A minibinder against an actinomycete dioxygenase

The starting design was a 63-residue minibinder that laid its second strand alongside a strand of its target, 1,2-dihydroxy-3-keto-5-methylthiopentene dioxygenase from Actinomycetes. All structures and binding outcomes described here were predicted by computation, and none was measured.

Target sequence: MTLLTVWPDDQPGHVLLRTEDTATITAELGRAGAGFVRWPLAGLASGAGEAEVLAHFRDRIDARTAGPGYHAVELLVAETGPVERTSNGDEDRFFVSGSAVWYLRAGRQVLALLCEPGDLLTIPAHTRHWHDGGPRPDHVTIRVRHPAAAAPARFPEPVVPADFPGFGALVAERRTSWPALSH

Starting binder sequence: MPDWTIRIEVVELDEDGREIGRQDIIFLAPAEDLPDALRDALDRIEEIEADPGQRVVRVEIRR

Predicted complex (target, then binder):
Amino acid sequence: MTLLTVWPDDQPGHVLLRTEDTATITAELGRAGAGFVRWPLAGLASGAGEAEVLAHFRDRIDARTAGPGYHAVELLVAETGPVERTSNGDEDRFFVSGSAVWYLRAGRQVLALLCEPGDLLTIPAHTRHWHDGGPRPDHVTIRVRHPAAAAPARFPEPVVPADFPGFGALVAERRTSWPALSH
Amino acid sequence: MPDWTIRIEVVELDEDGREIGRQDIIFLAPAEDLPDALRDALDRIEEIEADPGQRVVRVEIRR
């Protein structure tokens, strides 16, 4: 199940929120300027090729790219390393298969979303973020890159990604702390 | 116009030039022929390598 964990940016041992509730996840990410929705996965063939995956979600992707300006649609595989990044435009990240944790800086907090297939995360432009797929990452995602937005006058201070609980810790926390929750 | 599948393998680098991550970026390019698909791939490569934290190490183009 999709899990949201929130810490102060300077206190990775102090959990402010831990939830698998979709409505709460959406609300908390929304307060941080991020988006969260789910897309149905039904009908995608096992072993589908890259072009077939992109074609399967075409109507949903087209809805996300309908706005003005340049939009780019990409499939990402073999993605490794917890590299902190920003993007000049908003970024949608849709999980086709596998799972990984996406971490976002927002104000004085770090929000970590343990993503599952069907999750669509929208990361605002100029938001520091990184990911962790564990020791053998297997996630496959569609990225939609949106037109550039003006950079803020000031960026938050960087954090040390390794100070925050990683993929294995968050997966273990889900299994030990939560009964099965409906989606 | 046929779609070409373009796969770009990217290495993520830290400030010291050490590899700290990887990704394969895959997209479809409608193009009349291979030279036009190569132009789309080059445009993306140049965009990626404008970030000194990223380097393209392989490109594959298929129809």

Backbone hydrogen bonds joined binder Arg22, Asp24 and Ile26 to target Thr80, Val77 and Leu75, respectively. Along the same binder strand, Ile20 rested on target Val83, Gln23 on Glu79, Ile25 on Glu74 and Leu76, Phe27 on Glu74, and Leu28 on Ala51 and Leu54 of a target helix.

Salt bridges surrounded this pairing. Binder Arg7 and Arg62 met target Glu50, and binder Glu12 met target Arg85. From the binder's helix, Glu47 reached target Arg145, while Arg44 paired with target Glu74 but lay near the like charges of target Arg143 and Arg145. This design was the first reference, the best design so far, on which a trial was built and against which it was judged.

Trial 1 put arginine in place of Glu12, alanine in place of Asp24 and leucine in place of Arg44. Computed binding went down sharply. No reliable pose emerged, so new contacts could not be read. Neither original salt bridge, to target Arg85 or Glu74, was chemically possible any longer, which may have contributed.

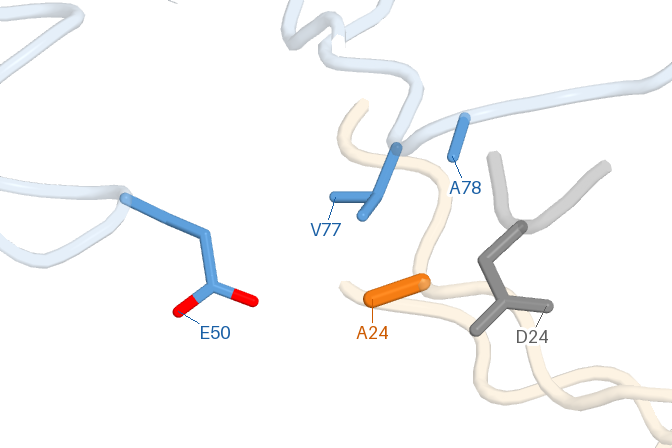
Alanine in place of Asp24 near target Val77 and Ala78, with the old side chain gray, the new one orange and target residues blue. Throughout, dashed lines are the polar contacts of just the one model drawn; only those that persist from model to model count as bonds in the text.

Trial 2 had aspartate in place of Glu12, tyrosine in place of Phe27 and arginine in place of Gln54. The modelled interface deteriorated. The shorter Asp12 lost the bridge to target Arg85, Tyr27 left target Glu74 and only grazed Val73, and Arg54 brought positive charge close to target Arg143. Any of these could have been costly.

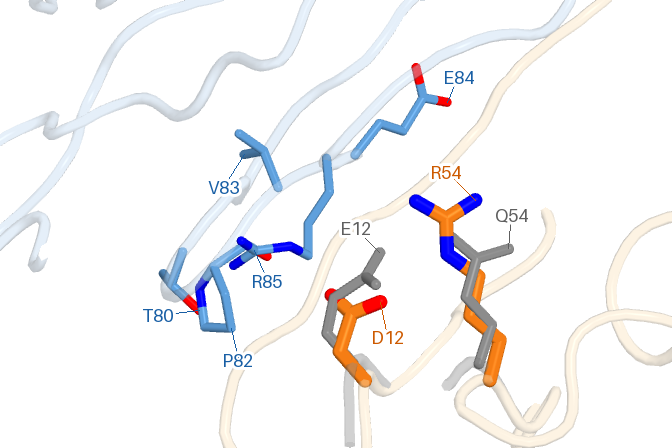
Aspartate in place of Glu12 and arginine in place of Gln54, with target Val83 and Arg85.

Trial 3, with leucine in place of Arg22, phenylalanine in place of Ile25 and tryptophan in place of Phe27, was expected to give a much weaker binder. It could not be placed with confidence. Ile25 and Phe27 had both leaned on target Glu74, and larger rings together may have crowded that surface.

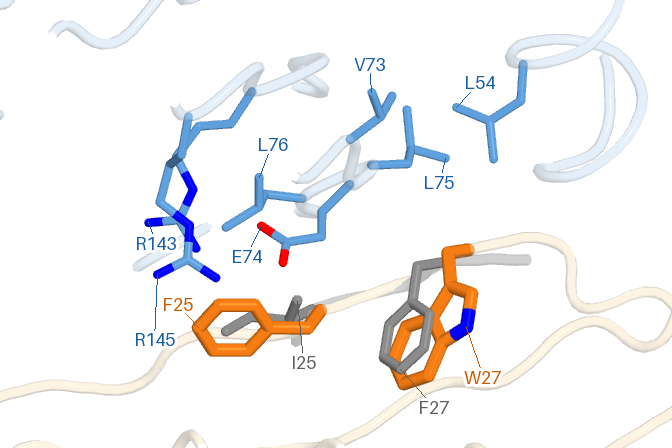
Phenylalanine in place of Ile25 and tryptophan in place of Phe27, with target Val73, Glu74 and Leu76.

Trial 4 combined glutamine in place of Glu12, tyrosine in place of Arg22 and methionine in place of Arg44. The set was predicted to destabilize the complex greatly, and its pose was uncertain. Neutral side chains at positions 12 and 44 could not retain the charge pairing with target Arg85 and Glu74, a plausible part of the loss.

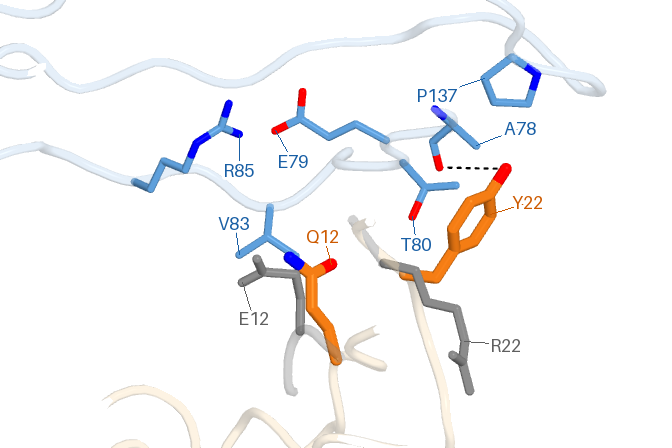
Tyrosine in place of Arg22 and glutamine in place of Glu12, with target Thr80, Val83 and Arg85.

Trial 5 used aspartate in place of Glu12, valine in place of Leu13 and valine in place of Ile26. Computed binding was essentially unchanged, and the reference stayed. Val26 kept the backbone bond to target Leu75 and the contact with Glu50, although its side chain no longer lay against Leu75 or Val77. Asp12 merely brushed target Val83 and Arg85, and position 13 remained outside the interface. The Arg85 bridge was evidently dispensable in this setting.

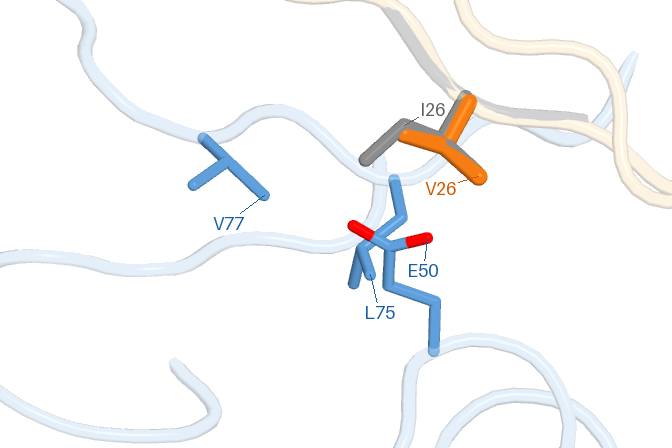
Valine in place of Ile26, with target Glu50, Leu75 and Val77.

Trial 6 introduced tyrosine in place of Arg7, glutamate in place of Gln23 and alanine in place of Arg44. The modelled interface deteriorated severely, leaving no trustworthy pose. The arginines had paired with target Glu50 and Glu74, and Gln23 had touched target Glu79. Removing positive charge while adding negative charge probably suited this acidic surface poorly.

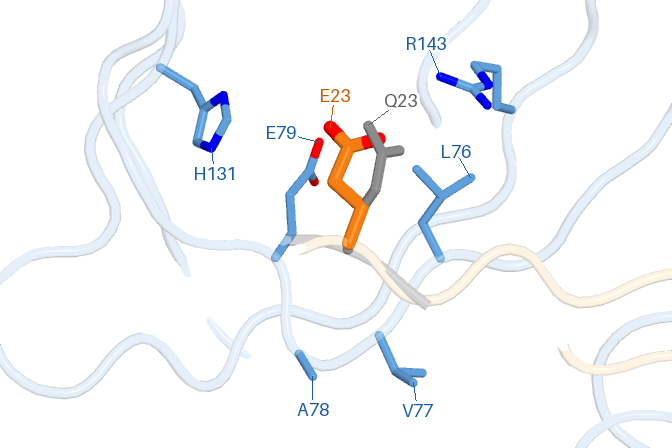
Glutamate in place of Gln23, with the variant laid onto the reference pose near target Leu76 and Glu79.

Trial 7 placed phenylalanine in place of Ile26 and tryptophan in place of Leu28. A far weaker binder was predicted. The original aliphatic side chains had fitted against target Leu75 and Val77 and the helix bearing Ala51 and Leu54. Aromatic rings may have been too bulky there, although no dependable pose was available to show it.

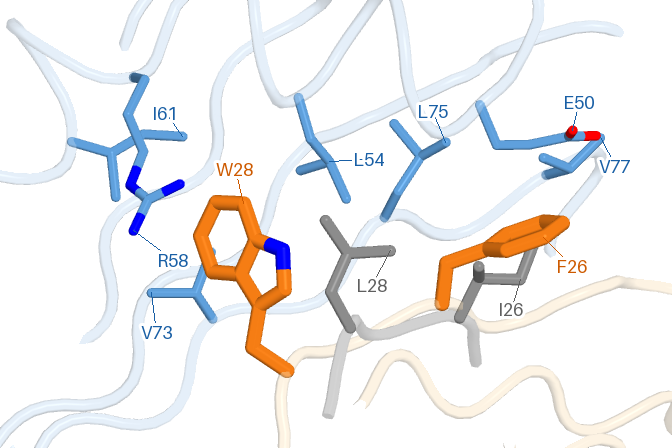
Phenylalanine in place of Ile26 and tryptophan in place of Leu28, with target Glu50, Leu54 and Leu75.

Trial 8 carried valine in place of Arg22, valine in place of Ile26 and lysine in place of Arg62. Computed binding fell steeply. The backbone bonds at positions 22 and 26 survived, but Lys62 did not keep the bridge to target Glu50, and binder Glu12 lost its bridge to target Arg85. Since Val26 had been tolerated in trial 5, suspicion fell on the other substitutions or the combination. Lysine preserves arginine's charge, but not its reach or hydrogen-bonding geometry.

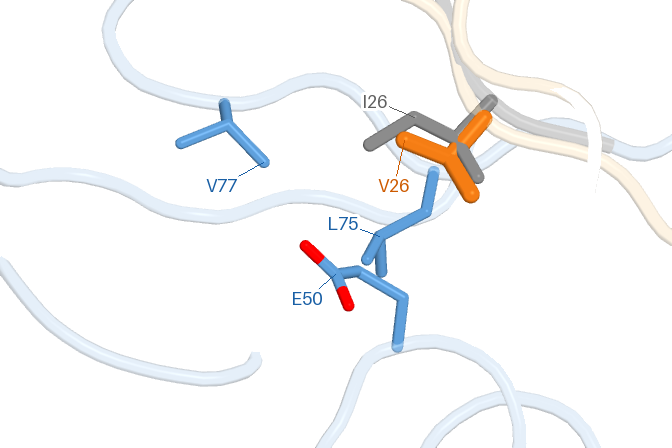
Valine in place of Ile26 beside target Glu50, Leu75 and Val77.

Trial 9 put leucine in place of both Arg22 and Ile26. This was predicted to destabilize the complex severely. Both positions had made backbone bonds to the target, and the variant found no convincing pose. Leucine lacks the beta branching that suits isoleucine and valine to strands, which might have mattered at position 26, but the two substitutions could not be separated.

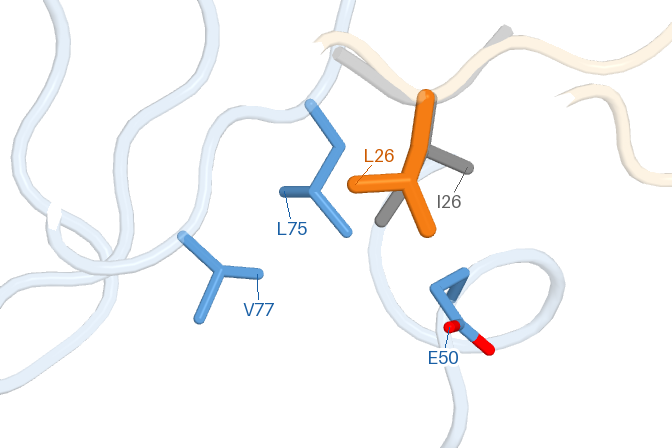
Leucine in place of Ile26, with target Glu50, Leu75 and Val77.

Trial 10 paired phenylalanine in place of Ile20 with valine in place of Ile25. The modelled interface deteriorated greatly. Phe20 still rested on target Val83, but the smaller Val25 touched target Glu74 without reaching Leu76. The bridge from binder Glu12 to target Arg85 also disappeared. These modest changes did not fully explain so large a drop.

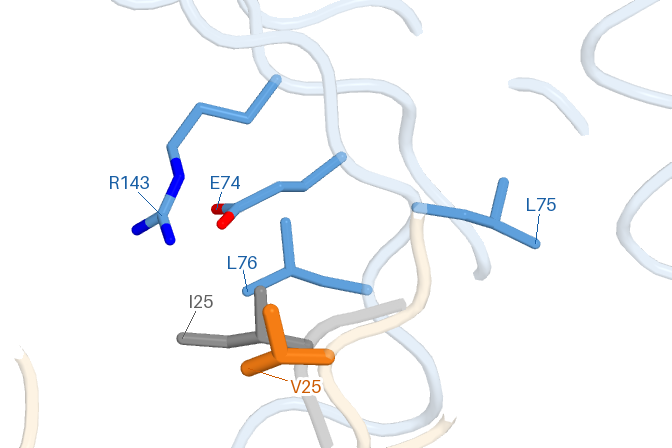
Valine in place of Ile25, with target Glu74 and Leu76.

Trial 11 brought glycine in place of Arg22, histidine in place of Ile48 and serine in place of Gly53. Computed binding went up, and the variant became the reference. Gly22 kept the hydrogen bonds to target Thr80, which needed only the binder's backbone. His48 formed a hydrogen bond to target Glu74 where isoleucine had made no lasting contact, while Ser53 stayed clear of the target.

Elsewhere, binder Glu47 gained a hydrogen bond and packing with target Tyr70, and binder Arg44 was no longer close to target Arg143, although Ile25 lost touch with target Leu76. Better polar contacts along the binder's helix were a likely source of the gain, but no substitution was tested alone.

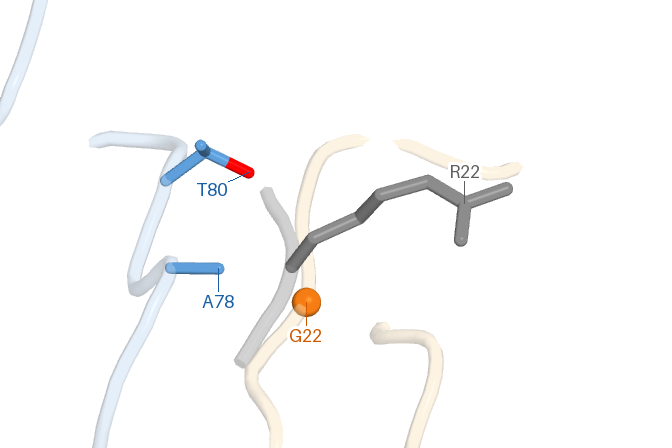
Glycine in place of Arg22, with target Ala78 and Thr80.

Trial 12 had phenylalanine in place of Glu12 and valine in place of both Gln23 and Ile25. The result was expected to be a much weaker binder than the new reference. Phe12 exchanged target Val83 and the Arg85 bridge for contact with Thr80. Both valines lay against the target, but the pose shifted. Despite new contacts, including a backbone bond from binder Leu28 to target Val73, Ile26 slipped off target Val77, Leu28 left target Ala51, and Glu47 lost its hydrogen bond to target Tyr70.

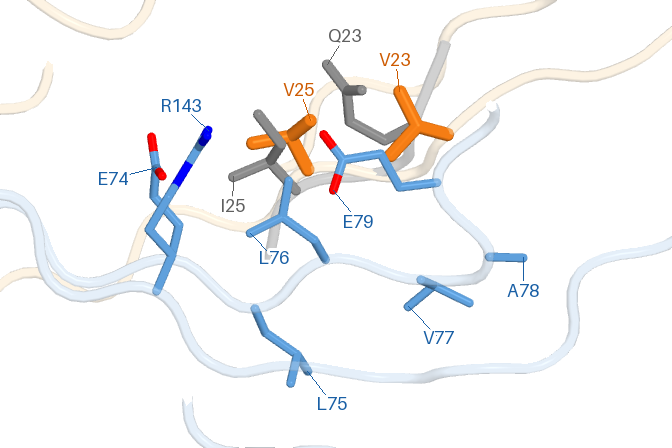
Valine in place of both Gln23 and Ile25, with target Glu74, Leu76 and Glu79.

Trial 13 used valine in place of Ile25 and threonine in place of Ile45. Predicted stability stayed about level, so the reference was kept. Val25 touched target Leu76 instead of Glu74, and position 45 still had no regular partner. The pose shifted, giving up the bonds from Gly22 to target Thr80 while binder Gln23 bonded to that threonine and binder Asp3 bridged to target Arg58. Gains and losses apparently balanced.

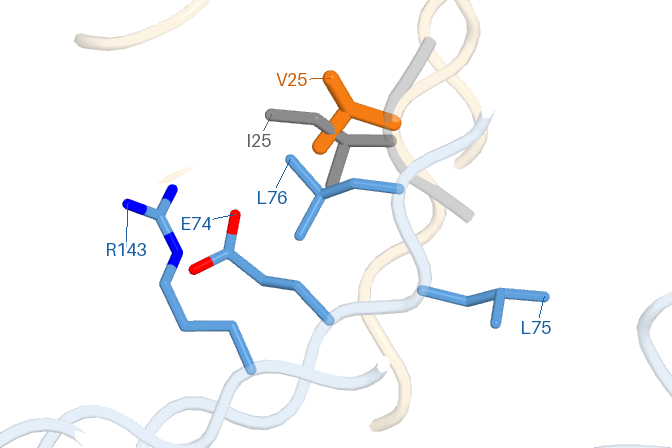
Valine in place of Ile25 near target Glu74, Leu75 and Leu76.

Trial 14 combined valine in place of Ile20, glutamine in place of Leu38 and aspartate in place of Glu47. Computed binding hardly moved, and the reference stood. Asp47 held the bridge to target Arg145 but let go of Tyr70, Val20 only skimmed target Gly81 and Val83, and position 38 remained out of contact. The contacts with target Tyr70 therefore seemed inessential.

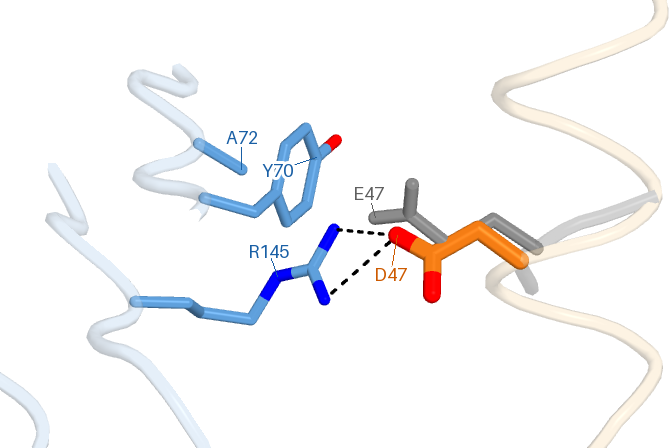
Aspartate in place of Glu47, with target Tyr70, Ala72 and Arg145.

Trial 15 introduced lysine in place of Glu12, leucine in place of Asp24 and glutamine in place of Ile26. The modelled interface deteriorated drastically, and the binder took a different pose. Leu24 paired with the backbone of target His71 and Val73 instead of Val77, Gln26 with target Val73 instead of Leu75, and Lys12 reached target Thr65 and Ala66. A reversed charge facing target Arg85 and a polar group at a hydrophobic site may have disfavored the original alignment.

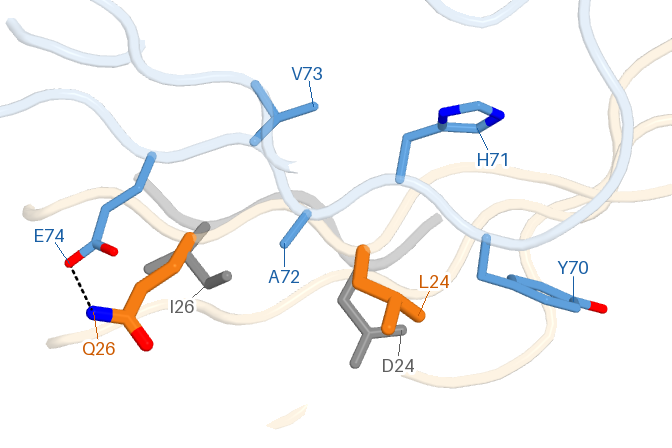
Glutamine in place of Ile26 and leucine in place of Asp24, with the old binder laid onto the new pose near target Tyr70, His71 and Val73.

Trial 16 put valine in place of both Ile6 and Ile25. Computed binding went down. Position 6 had no persistent target contact before or after, and Val25 touched target Glu74 as isoleucine had, so the contacts did not explain the result.

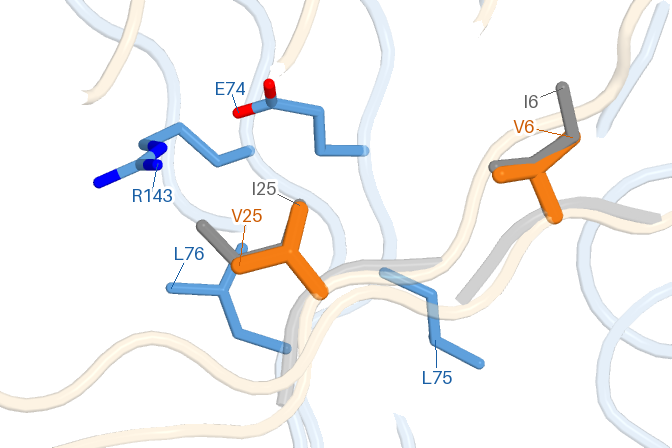
Valine in place of both Ile25 and Ile6, with target Glu74 and Leu76.

Trial 17 carried arginine in place of Glu15 and valine in place of Gln23. The modelled interface improved, making this the reference. Arg15, in a binder loop, formed a salt bridge with target Glu157, where glutamate had found no partner. Val23 kept the contacts with target Leu76 and Glu79, and binder Ile25 regained target Leu76. The added charge pair and valine's preference for strands may both have helped.

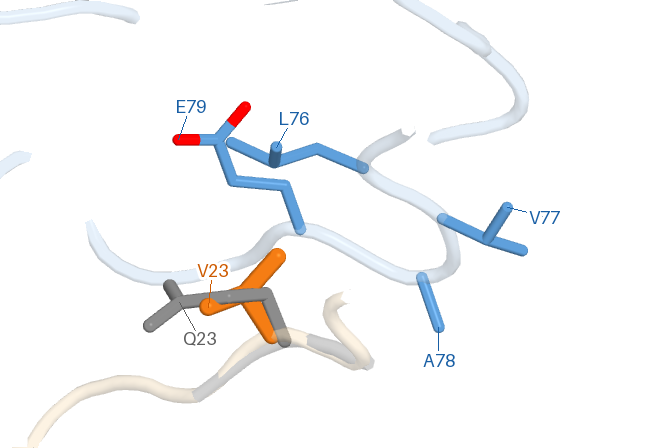
Valine in place of Gln23, with target Leu76 and Glu79.

Trial 18 had alanine in place of Asp3, arginine in place of Val23 and aspartate in place of Ile25. These were predicted to destabilize the complex greatly and were not retained. No reliable pose remained. Asp3 had been free of the target, whereas Val23 and Ile25 had both covered target Leu76, so placing charges over that hydrophobic side chain was the likelier cause.

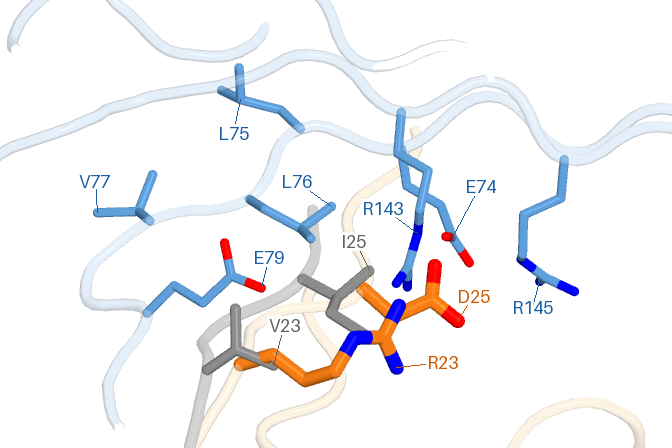
Arginine in place of Val23 and aspartate in place of Ile25, with the variant laid onto the reference pose near target Glu74, Leu76 and Glu79.

The best design overall came from trial 17 and was expected to be a stronger binder than the start, with a confidently predicted interface. It carried forward Gly22, His48 and Ser53 from trial 11 and added Arg15 and Val23.

Final binder sequence: MPDWTIRIEVVELDRDGREIGGVDIIFLAPAEDLPDALRDALDRIEEHEADPSQRVVRVEIRR

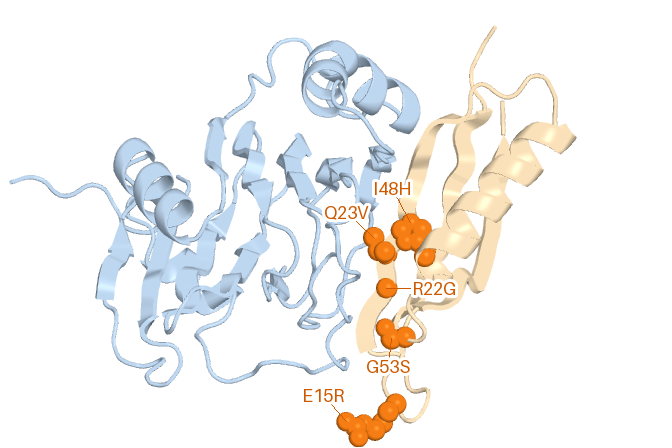
The final complex, with the target pale blue, the binder pale orange and side chains that differ from the start as orange spheres.

For this target, the predictions favored a binder strand whose backbone at positions 22, 24 and 26 paired with target Thr80, Val77 and Leu75, with glycine sufficient at position 22. They favored moderately sized aliphatic side chains along it: Ile20 against target Val83 and Pro158, Val23 and Ile25 over target Leu76, Ile26 against target Leu75 and Val77, and Leu28 on the target helix. Around the strand they favored complementary polar groups: arginines at 7 and 62 for target Glu50, Arg44 and His48 for target Glu74, an acid at 47 for target Arg145, Arg15 for target Glu157 and, less strictly, Glu12 for target Arg85.

The predictions disfavored combinations that put larger aromatic rings on the pairing strand, set charges over target Leu76 or removed the bridging arginines. Valine at position 25 never appeared in an improved design. Because substitutions always came in groups, these patterns were better supported than a verdict on any single residue.